# An Alanine-Rich Helical Site: Nanobody Mutants Against a Putative Pterin-4-alpha-carbinolamine Dehydratase

The target was a putative pterin-4-alpha-carbinolamine dehydratase from Pseudomonadota, and its binding site posed an awkward chemical problem. One helical stretch, A9 to S16, was mostly alanine, whose short side chains give a binder little to grip. Around it lay groups with very different demands: the acids D8, E83 and D90, the histidine H87 and the basic R94. A binder had to cover small nonpolar surface and still satisfy charged and polar neighbors.

Every structure and every binding effect described here was computed from models, not measured, so each is a prediction.

Target sequence: MLELLSTDARAALAASGWAPTAGRDAIRKRYQFADFNAAFSFMTRVALKAELMNHHPEWSNSWNVVDITLSTHDANGLTSHDETLAHFIDKAARIAN

The binder was a nanobody, a single antibody domain with three variable loops (CDR1 to CDR3) on a framework. Its residues are numbered sequentially along the chain.

Starting binder sequence: QVQLVESGGGVVQAGGSLRLSCAASGSIDNIDYMAWYRQAPGNVRRLVAAINVDDGQTNYEDSVRGRFTISRDNAENTVSLQMNSLKPEDTAIYYCNVHRWNDVLLRYKISWGQGTQVTVSS

A model of the two together, with the target as the first chain:
Amino acid sequence: MLELLSTDARAALAASGWAPTAGRDAIRKRYQFADFNAAFSFMTRVALKAELMNHHPEWSNSWNVVDITLSTHDANGLTSHDETLAHFIDKAARIAN
Amino acid sequence: QVQLVESGGGVVQAGGSLRLSCAASGSIDNIDYMAWYRQAPGNVRRLVAAINVDDGQTNYEDSVRGRFTISRDNAENTVSLQMNSLKPEDTAIYYCNVHRWNDVLLRYKISWGQGTQVTVSS
Repeated sequence: MLELLSTDARAALAASGWAPTAGRDAIRKRYQFADFNAAFSFMTRVALKAELMNHHPEWSNSWNVVDITLSTHDANGLTSHDETLAHFIDKAARIAN
Repeated sequence: QVQLVESGGGVVQAGGSLRLSCAASGSIDNIDYMAWYRQAPGNVRRLVAAINVDDGQTNYEDSVRGRFTISRDNAENTVSLQMNSLKPEDTAIYYCNVHRWNDVLLRYKISWGQGTQVTVSS
């Protein structure tokens, strides 16, 4: 069983722009791209990483905007899987621009 | 390792201003973010503002947006927080931190300052 993230790990995610959500232990970030092609390409890169990790985001896309929420349901909160995927997502977003 | 020295805290009347500073030294070449957090009595430590060292992108807590400004001086490795229009609810210990991603351990590495008290009286 994975342990919940430390206060330090949570601080790092917050500084990276991931905001805690209300009602449960999860983090959320909104990304905006130049167009739909950029947003979809970004989502495709994230989807491949998520499948490799067997850890998947809750997300939505509207044209050039992608909203992503991360949590580990089996742990009822944030774990190292969320931390690792959040970092990858931020890296992928930088490349897609 | 990174050493952080905070300064600028104190007691101020509501509506006033303070400027916090945090000087970083040591192994500073690989820092990704510099940030300010605060902890009010009886509450958890929460993000106030952060700045990305590479591209300068900033993030702010909603309650301070428009009143507080985070900035970084690359030449002096200093991050500052200009706090205007202060309210009693801004009373807290303010902590500076820095962090980076470690590709071997697959986690963020973080360093905290000692904290500086800000007290806003009516």

In the starting model, the binder's Y33, L47 and A50 lay against the target around A15, while Y37 and W112, both framework residues, met A11. CDR3 supplied H99, W101, Y108 and I110, which ran across the site from H87 to D8.

## CDR3 facing E83 and H87

The first mutant carried Y108L. In the parent sequence, Y108 in CDR3 packed against the target's A12, L13, E83 and H87, and its backbone hydrogen-bonded to E83. Note on Y108L: predicted binding went down, by a wide margin, and the parent was kept. The model no longer settled on a reliable placement for the binder. Leucine is nonpolar but has no aromatic ring, which may have mattered beside H87.

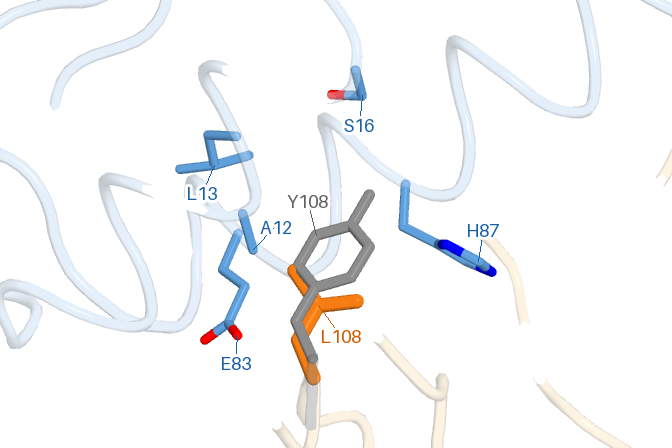
Close-up of Y108L, with the old side chain in gray, the new one in orange and the target's A12, L13, S16, E83 and H87 in blue. Only one of the repeated predictions is pictured each time, with dashes for its possible hydrogen bonds; the text goes by what most predictions agree on, which may be fewer bonds.

The next mutant carried W101H, also in CDR3. W101 packed on E83, T84 and H87 of the target and hydrogen-bonded to H87. W101H on the binder: predicted binding far down vs. the parent sequence, which stayed in place. Again no trustworthy pose emerged. Histidine is aromatic but smaller and more polar than tryptophan, so it probably offered less surface for packing.

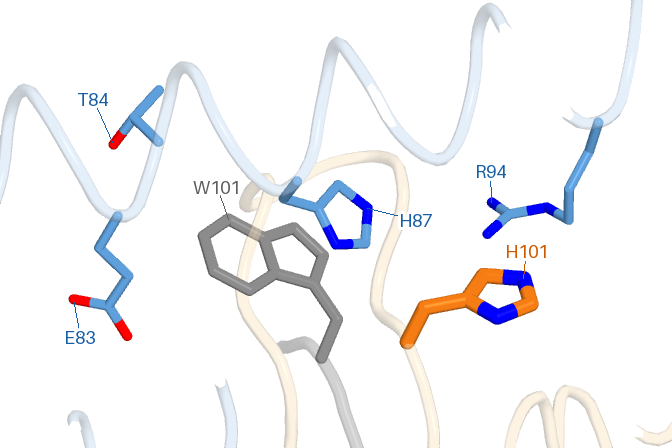
Close-up of W101H with the target's E83, T84, H87 and R94.

## CDR2 at A15, and CDR1 near H87

N59F moved the work to CDR2. The side chain of N59 hydrogen-bonded to the target's backbone at A15. [N59F] binding outlook: likely negative, by a plain margin, so the mutation was not kept. The modeled placement became unreliable. Phenylalanine cannot make a side-chain hydrogen bond, and its loss is a plausible reason.

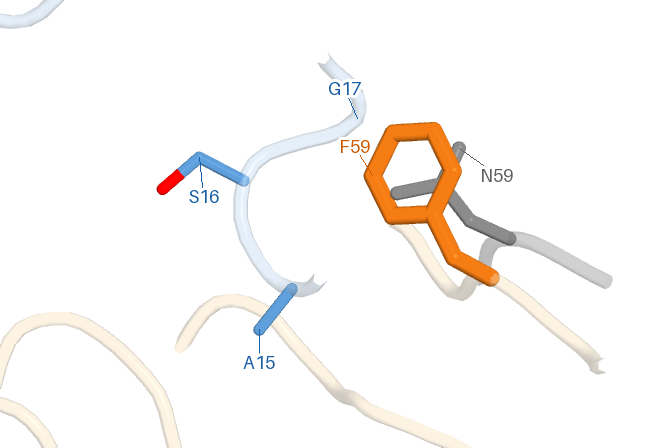
Close-up of N59F with the target's A15, S16 and G17.

D32E came next, in CDR1. D32 had no steady contact with the target. Once the D32E variant was adopted, the binder was predicted to bind the target more tightly, a plain gain, and E32 joined the parent sequence. The new side chain hydrogen-bonded to H87 and packed against it. Glutamate carries the same charge as aspartate on a longer chain, which probably let it reach the histidine.

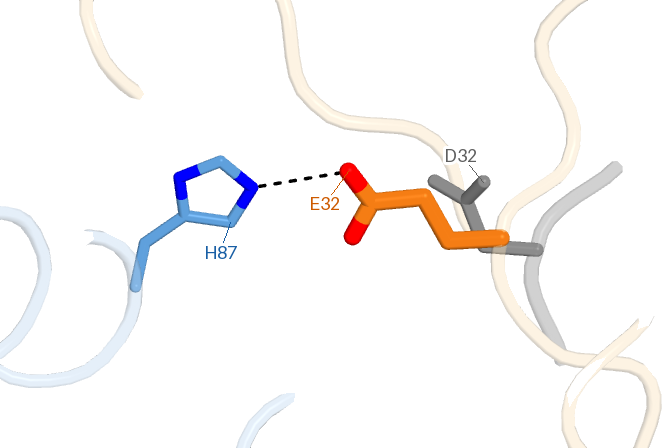
Close-up of D32E with the target's H87.

N59W returned to CDR2, where N59 still held the backbone of A15 through its side chain. With N59W, the association of this binder with the target seemed, in prediction, to deteriorate badly, and N59 was retained. The model gave no dependable pose. Tryptophan can form a hydrogen bond, but it is much bulkier than asparagine, so a poor fit is one possible reason.

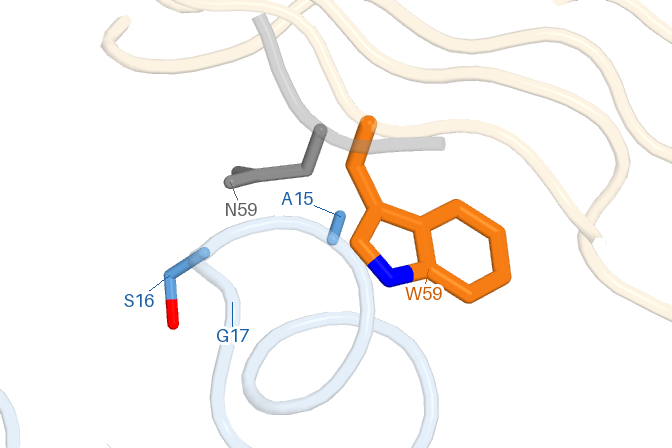
Close-up of N59W with the target's A15, S16 and G17.

## CDR3 from A15 to D8

H99E altered a CDR3 residue that packed on the target's A12 and A15. Note on H99E: predicted binding went down sharply, and H99 stayed. E99 still packed on A12 but no longer on A15. A likely reason is that a negatively charged group was a poor partner for nonpolar alanines.

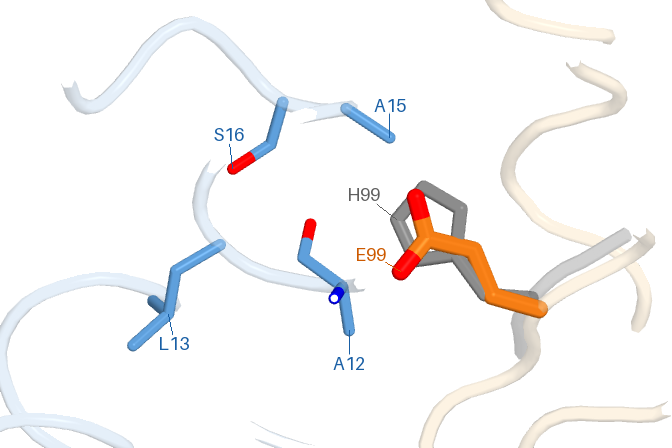
Close-up of H99E with the target's A12, L13, A15 and S16.

I110L sat further along CDR3, where I110 packed on D8 and A12 of the target. I110L on the binder: predicted binding up vs. the parent sequence, by a plain margin, and L110 was carried forward. The new residue packed on D8 alone, one neighbor fewer than before. The contacts therefore do not explain the gain.

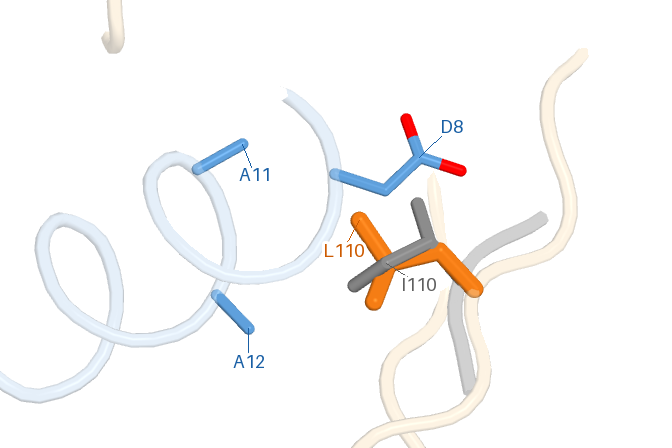
Close-up of I110L with the target's D8, A11 and A12.

W101N tested the tryptophan position again. In this parent, W101 packed on E83, T84 and H87. [W101N] binding outlook: likely negative, and strongly so; W101 was kept. The model lost its confident placement. Asparagine is small and polar, so it probably could not replace the broad aromatic surface.

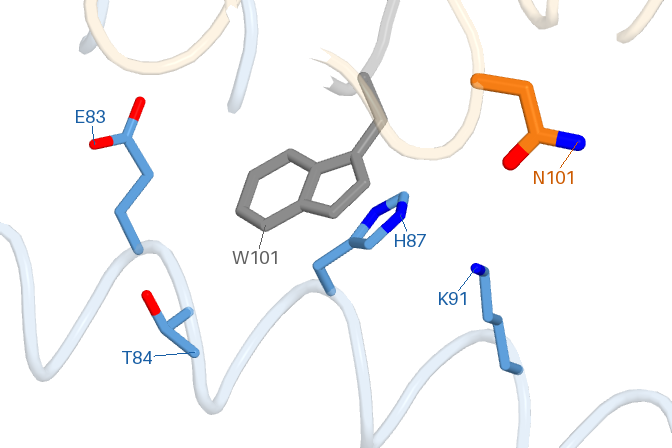
Close-up of W101N with the target's E83, T84, H87 and K91.

## Y108 and its neighbor, then R94

The following mutant carried two mutations, R107K and Y108W. R107 made only marginal contact with the target's E83, while Y108 had its packing on A12, L13, E83 and H87 and its backbone hydrogen bond to E83. Once both changes were built in, the binder was predicted to bind the target about as before, and the parent was left unchanged. K107 remained marginal. W108 kept everything except the contact with L13, while N52 lost its packing on R94 and W112 its packing on A11. One aromatic residue had replaced another, which may be why so much was preserved, though the paired mutations cannot be judged separately.

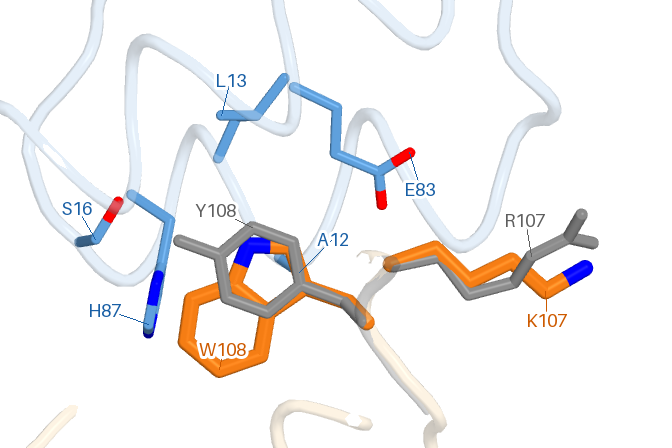
Close-up of Y108W and R107K with the target's A12, L13, S16, E83 and H87.

Y108R put a charged side chain at the same place, starting from the same tyrosine contacts. With Y108R, the association of this binder with the target seemed, in prediction, to deteriorate plainly, and Y108 stayed. R108 packed only on A12, although the backbone hydrogen bond to E83 survived. Elsewhere, E32 lost a salt bridge with K91 and N52 its packing on R94. Arginine has the opposite charge to E83, but that evidently did not make up for the missing aromatic packing.

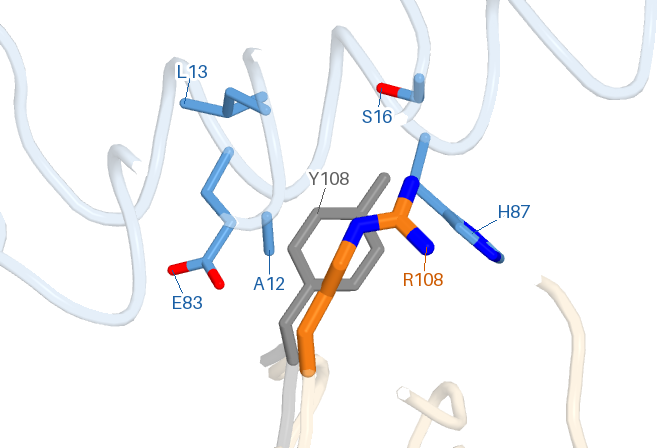
Close-up of Y108R with the target's A12, L13, S16, E83 and H87.

Another double mutant, N52H with Q57E, changed CDR2 near the target's R94. N52 packed on that arginine, and Q57 made only slight contact with it. Note on N52H and Q57E: predicted binding went up, by a plain margin, and both mutations entered the parent sequence. H52 packed on R94 and hydrogen-bonded to it, while E57 formed a salt bridge with it. L110 also regained packing on A12, and E32 lost its salt bridge with K91. Placing an acid beside a basic residue is a sensible reason for a gain, but the two mutations arrived together and their shares are unknown.

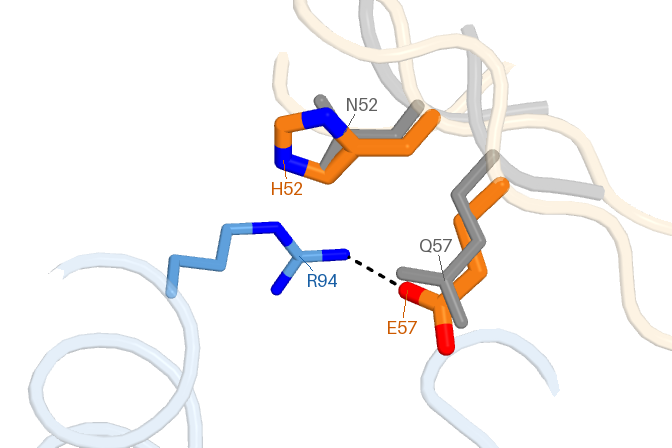
Close-up of N52H and Q57E with the target's R94.

## CDR1 off the surface, and the two anchors revisited

I31L changed a CDR1 residue with no steady target contact. I31L on the binder: predicted binding up vs. the parent sequence, again plainly, and L31 was carried forward. The leucine made no steady contact either, so the interface offers no explanation.

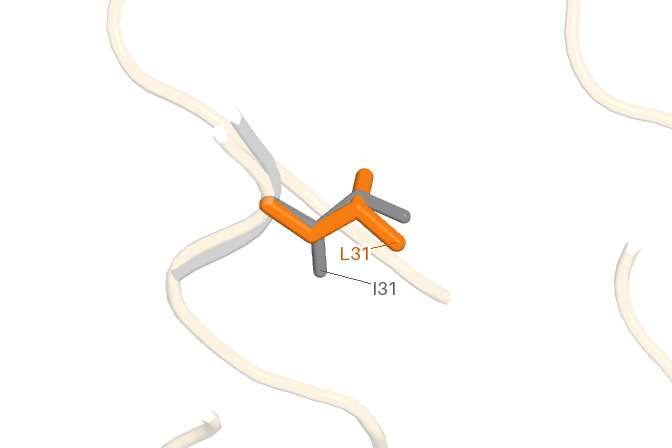
Close-up of I31L, where no target residue is close enough to be drawn.

N59I tried a nonpolar, non-aromatic side chain in place of the asparagine that held A15's backbone. [N59I] binding outlook: likely negative, by a large margin, and N59 remained. I59 packed on S16 and G17, but the hydrogen bond was gone. Isoleucine cannot form one through its side chain, and the new packing apparently did not compensate.

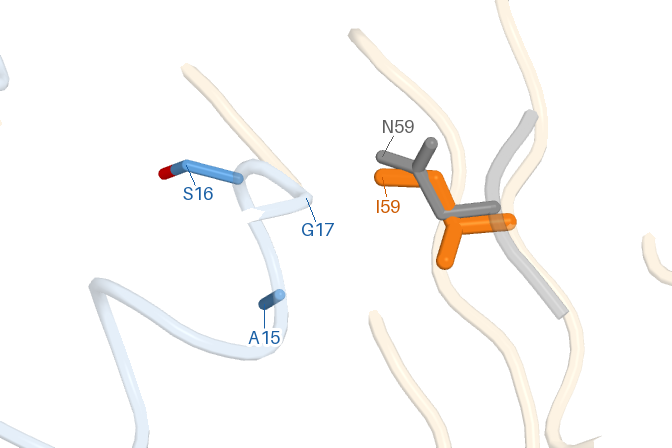
Close-up of N59I with the target's A15, S16 and G17.

W101H was then repeated in the improved parent, where W101 still packed on E83, T84 and H87. Once this variant was modeled, the binder was predicted to bind the target far more loosely, and the tryptophan was retained. The binder shifted on the target, leaving H101 without steady contact. E32 lost its hydrogen bond to H87, and Y108 lost both its packing on L13 and its backbone hydrogen bond to E83; L110 gained a backbone hydrogen bond to D8. The smaller, more polar ring probably could not hold the original arrangement.

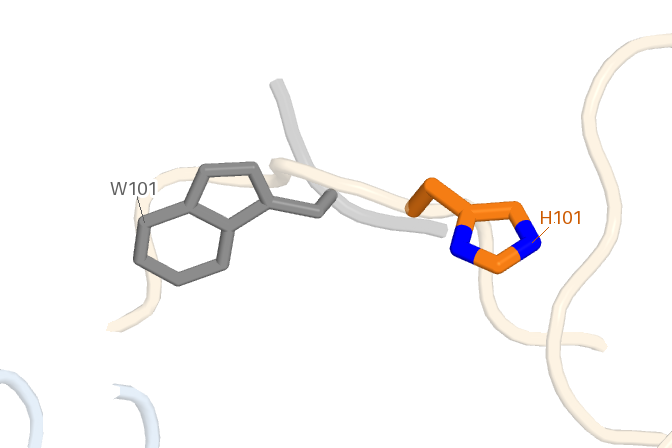
Close-up of W101H, with the old binder laid onto the new pose and no target residue close enough to be drawn.

## Y108 again, and the base of CDR1

Y108S removed nearly all of the side chain that packed on A12, L13, E83 and H87. With Y108S, the association of this binder with the target seemed, in prediction, to deteriorate plainly, and Y108 was kept. S108 retained only the backbone hydrogen bond to E83. E32 now packed on H87 and L106 gained a backbone hydrogen bond to T84, but L110 lost A12. Serine is small and polar, so lost packing is the likely reason.

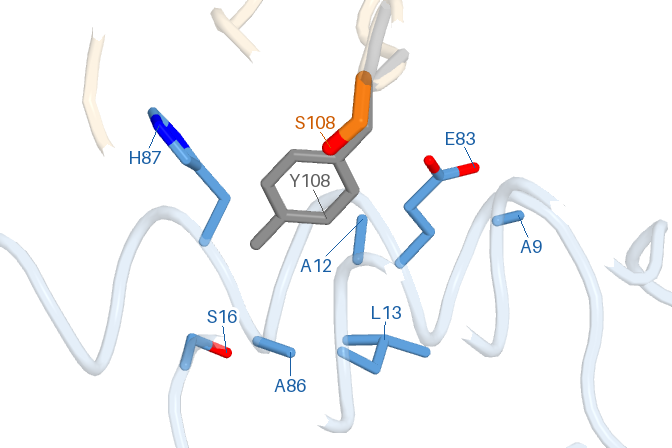
Close-up of Y108S with the target's A9, A12, L13, S16, E83, A86 and H87.

Y108L was also repeated in the improved parent, against the same tyrosine contacts. Note on this second Y108L: predicted binding went down by a wide margin, and the parent was unchanged. L108 kept A12, L13 and the backbone hydrogen bond to E83, along with packing on E83, but lost H87. W101 also lost E83, despite new contacts from E32 to H87, L106 to T84 and R107 to S80. The missing aromatic ring may have contributed, yet the contacts do not explain why leucine fared worse than serine.

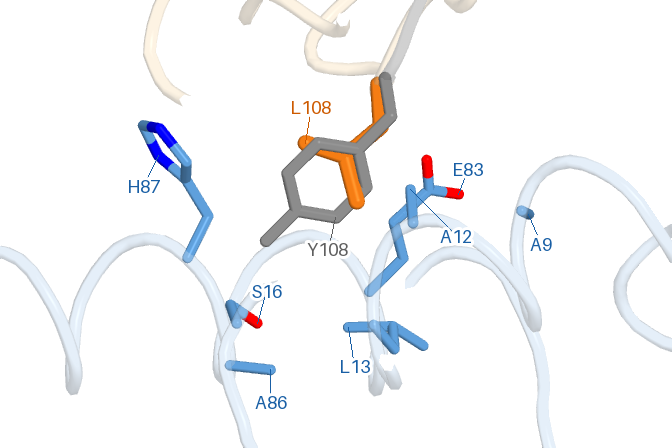
Close-up of the second Y108L with the target's A9, A12, L13, S16, E83, A86 and H87.

A35L enlarged a CDR1 residue that only grazed the target's A15. A35L on the binder: predicted binding far down vs. the parent sequence, and A35 stayed. L35 touched A15 no more than alanine had. Meanwhile Y33 lost its packing on A15, and Y37 lost both its packing on A11 and its hydrogen bond to the backbone there. The larger side chain probably disturbed its neighbors.

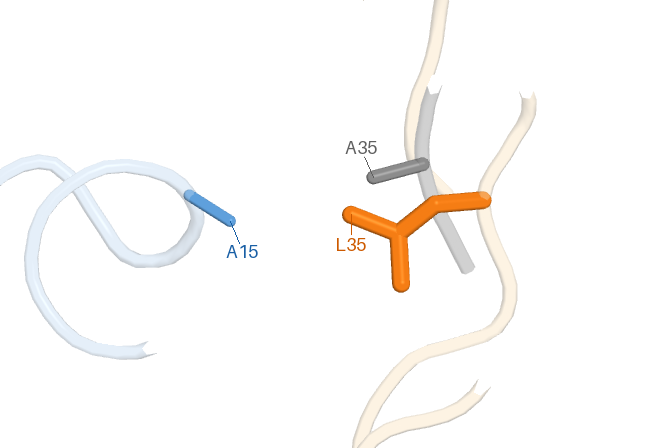
Close-up of A35L with the target's A15.

## The assembled interface

The best design was therefore the parent carrying I31L, D32E, N52H, Q57E and I110L. It was predicted to bind far better than the starting sequence, with a confidently modeled interface.

Final binder sequence: QVQLVESGGGVVQAGGSLRLSCAASGSIDNLEYMAWYRQAPGNVRRLVAAIHVDDGETNYEDSVRGRFTISRDNAENTVSLQMNSLKPEDTAIYYCNVHRWNDVLLRYKLSWGQGTQVTVSS

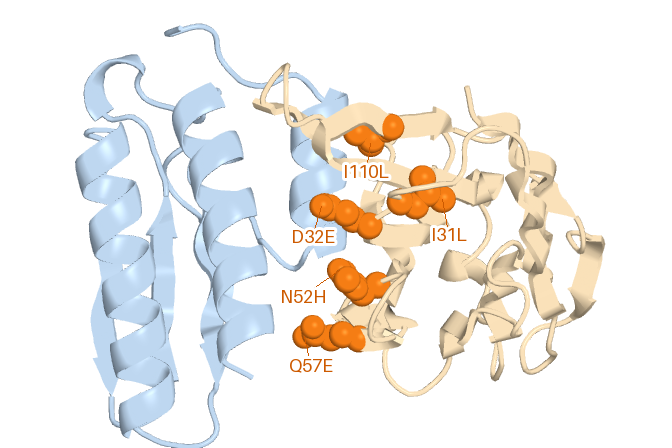
The whole final complex, with the target in pale blue, the binder in pale orange and the side chains that differ from the start as orange spheres.

## What this target wants from a binder

The predictions favored a broad aromatic side chain at each CDR3 anchor. At 101, tryptophan covered E83, T84 and H87, and neither histidine nor asparagine replaced it. At 108, tyrosine served best alongside A12, L13, E83 and H87; tryptophan held level when paired with R107K, whereas leucine, arginine and serine all fell. Keeping the backbone hydrogen bond to E83 was not enough on its own.

At 59, they favored asparagine, whose side chain held the backbone of A15. Phenylalanine, tryptophan and isoleucine all lost that bond and ranked lower. Near the alanines, they favored restraint: glutamate at 99 and leucine at 35 were both costly, so added charge or bulk there is best avoided.

At the charged edges, they favored matched partners. Glutamate at 32 reached H87, and histidine at 52 with glutamate at 57 engaged R94, though that pair was never separated. Leucine was favored at 110 and 31 for reasons the contacts do not reveal, so those two gains are better treated as observations than as rules.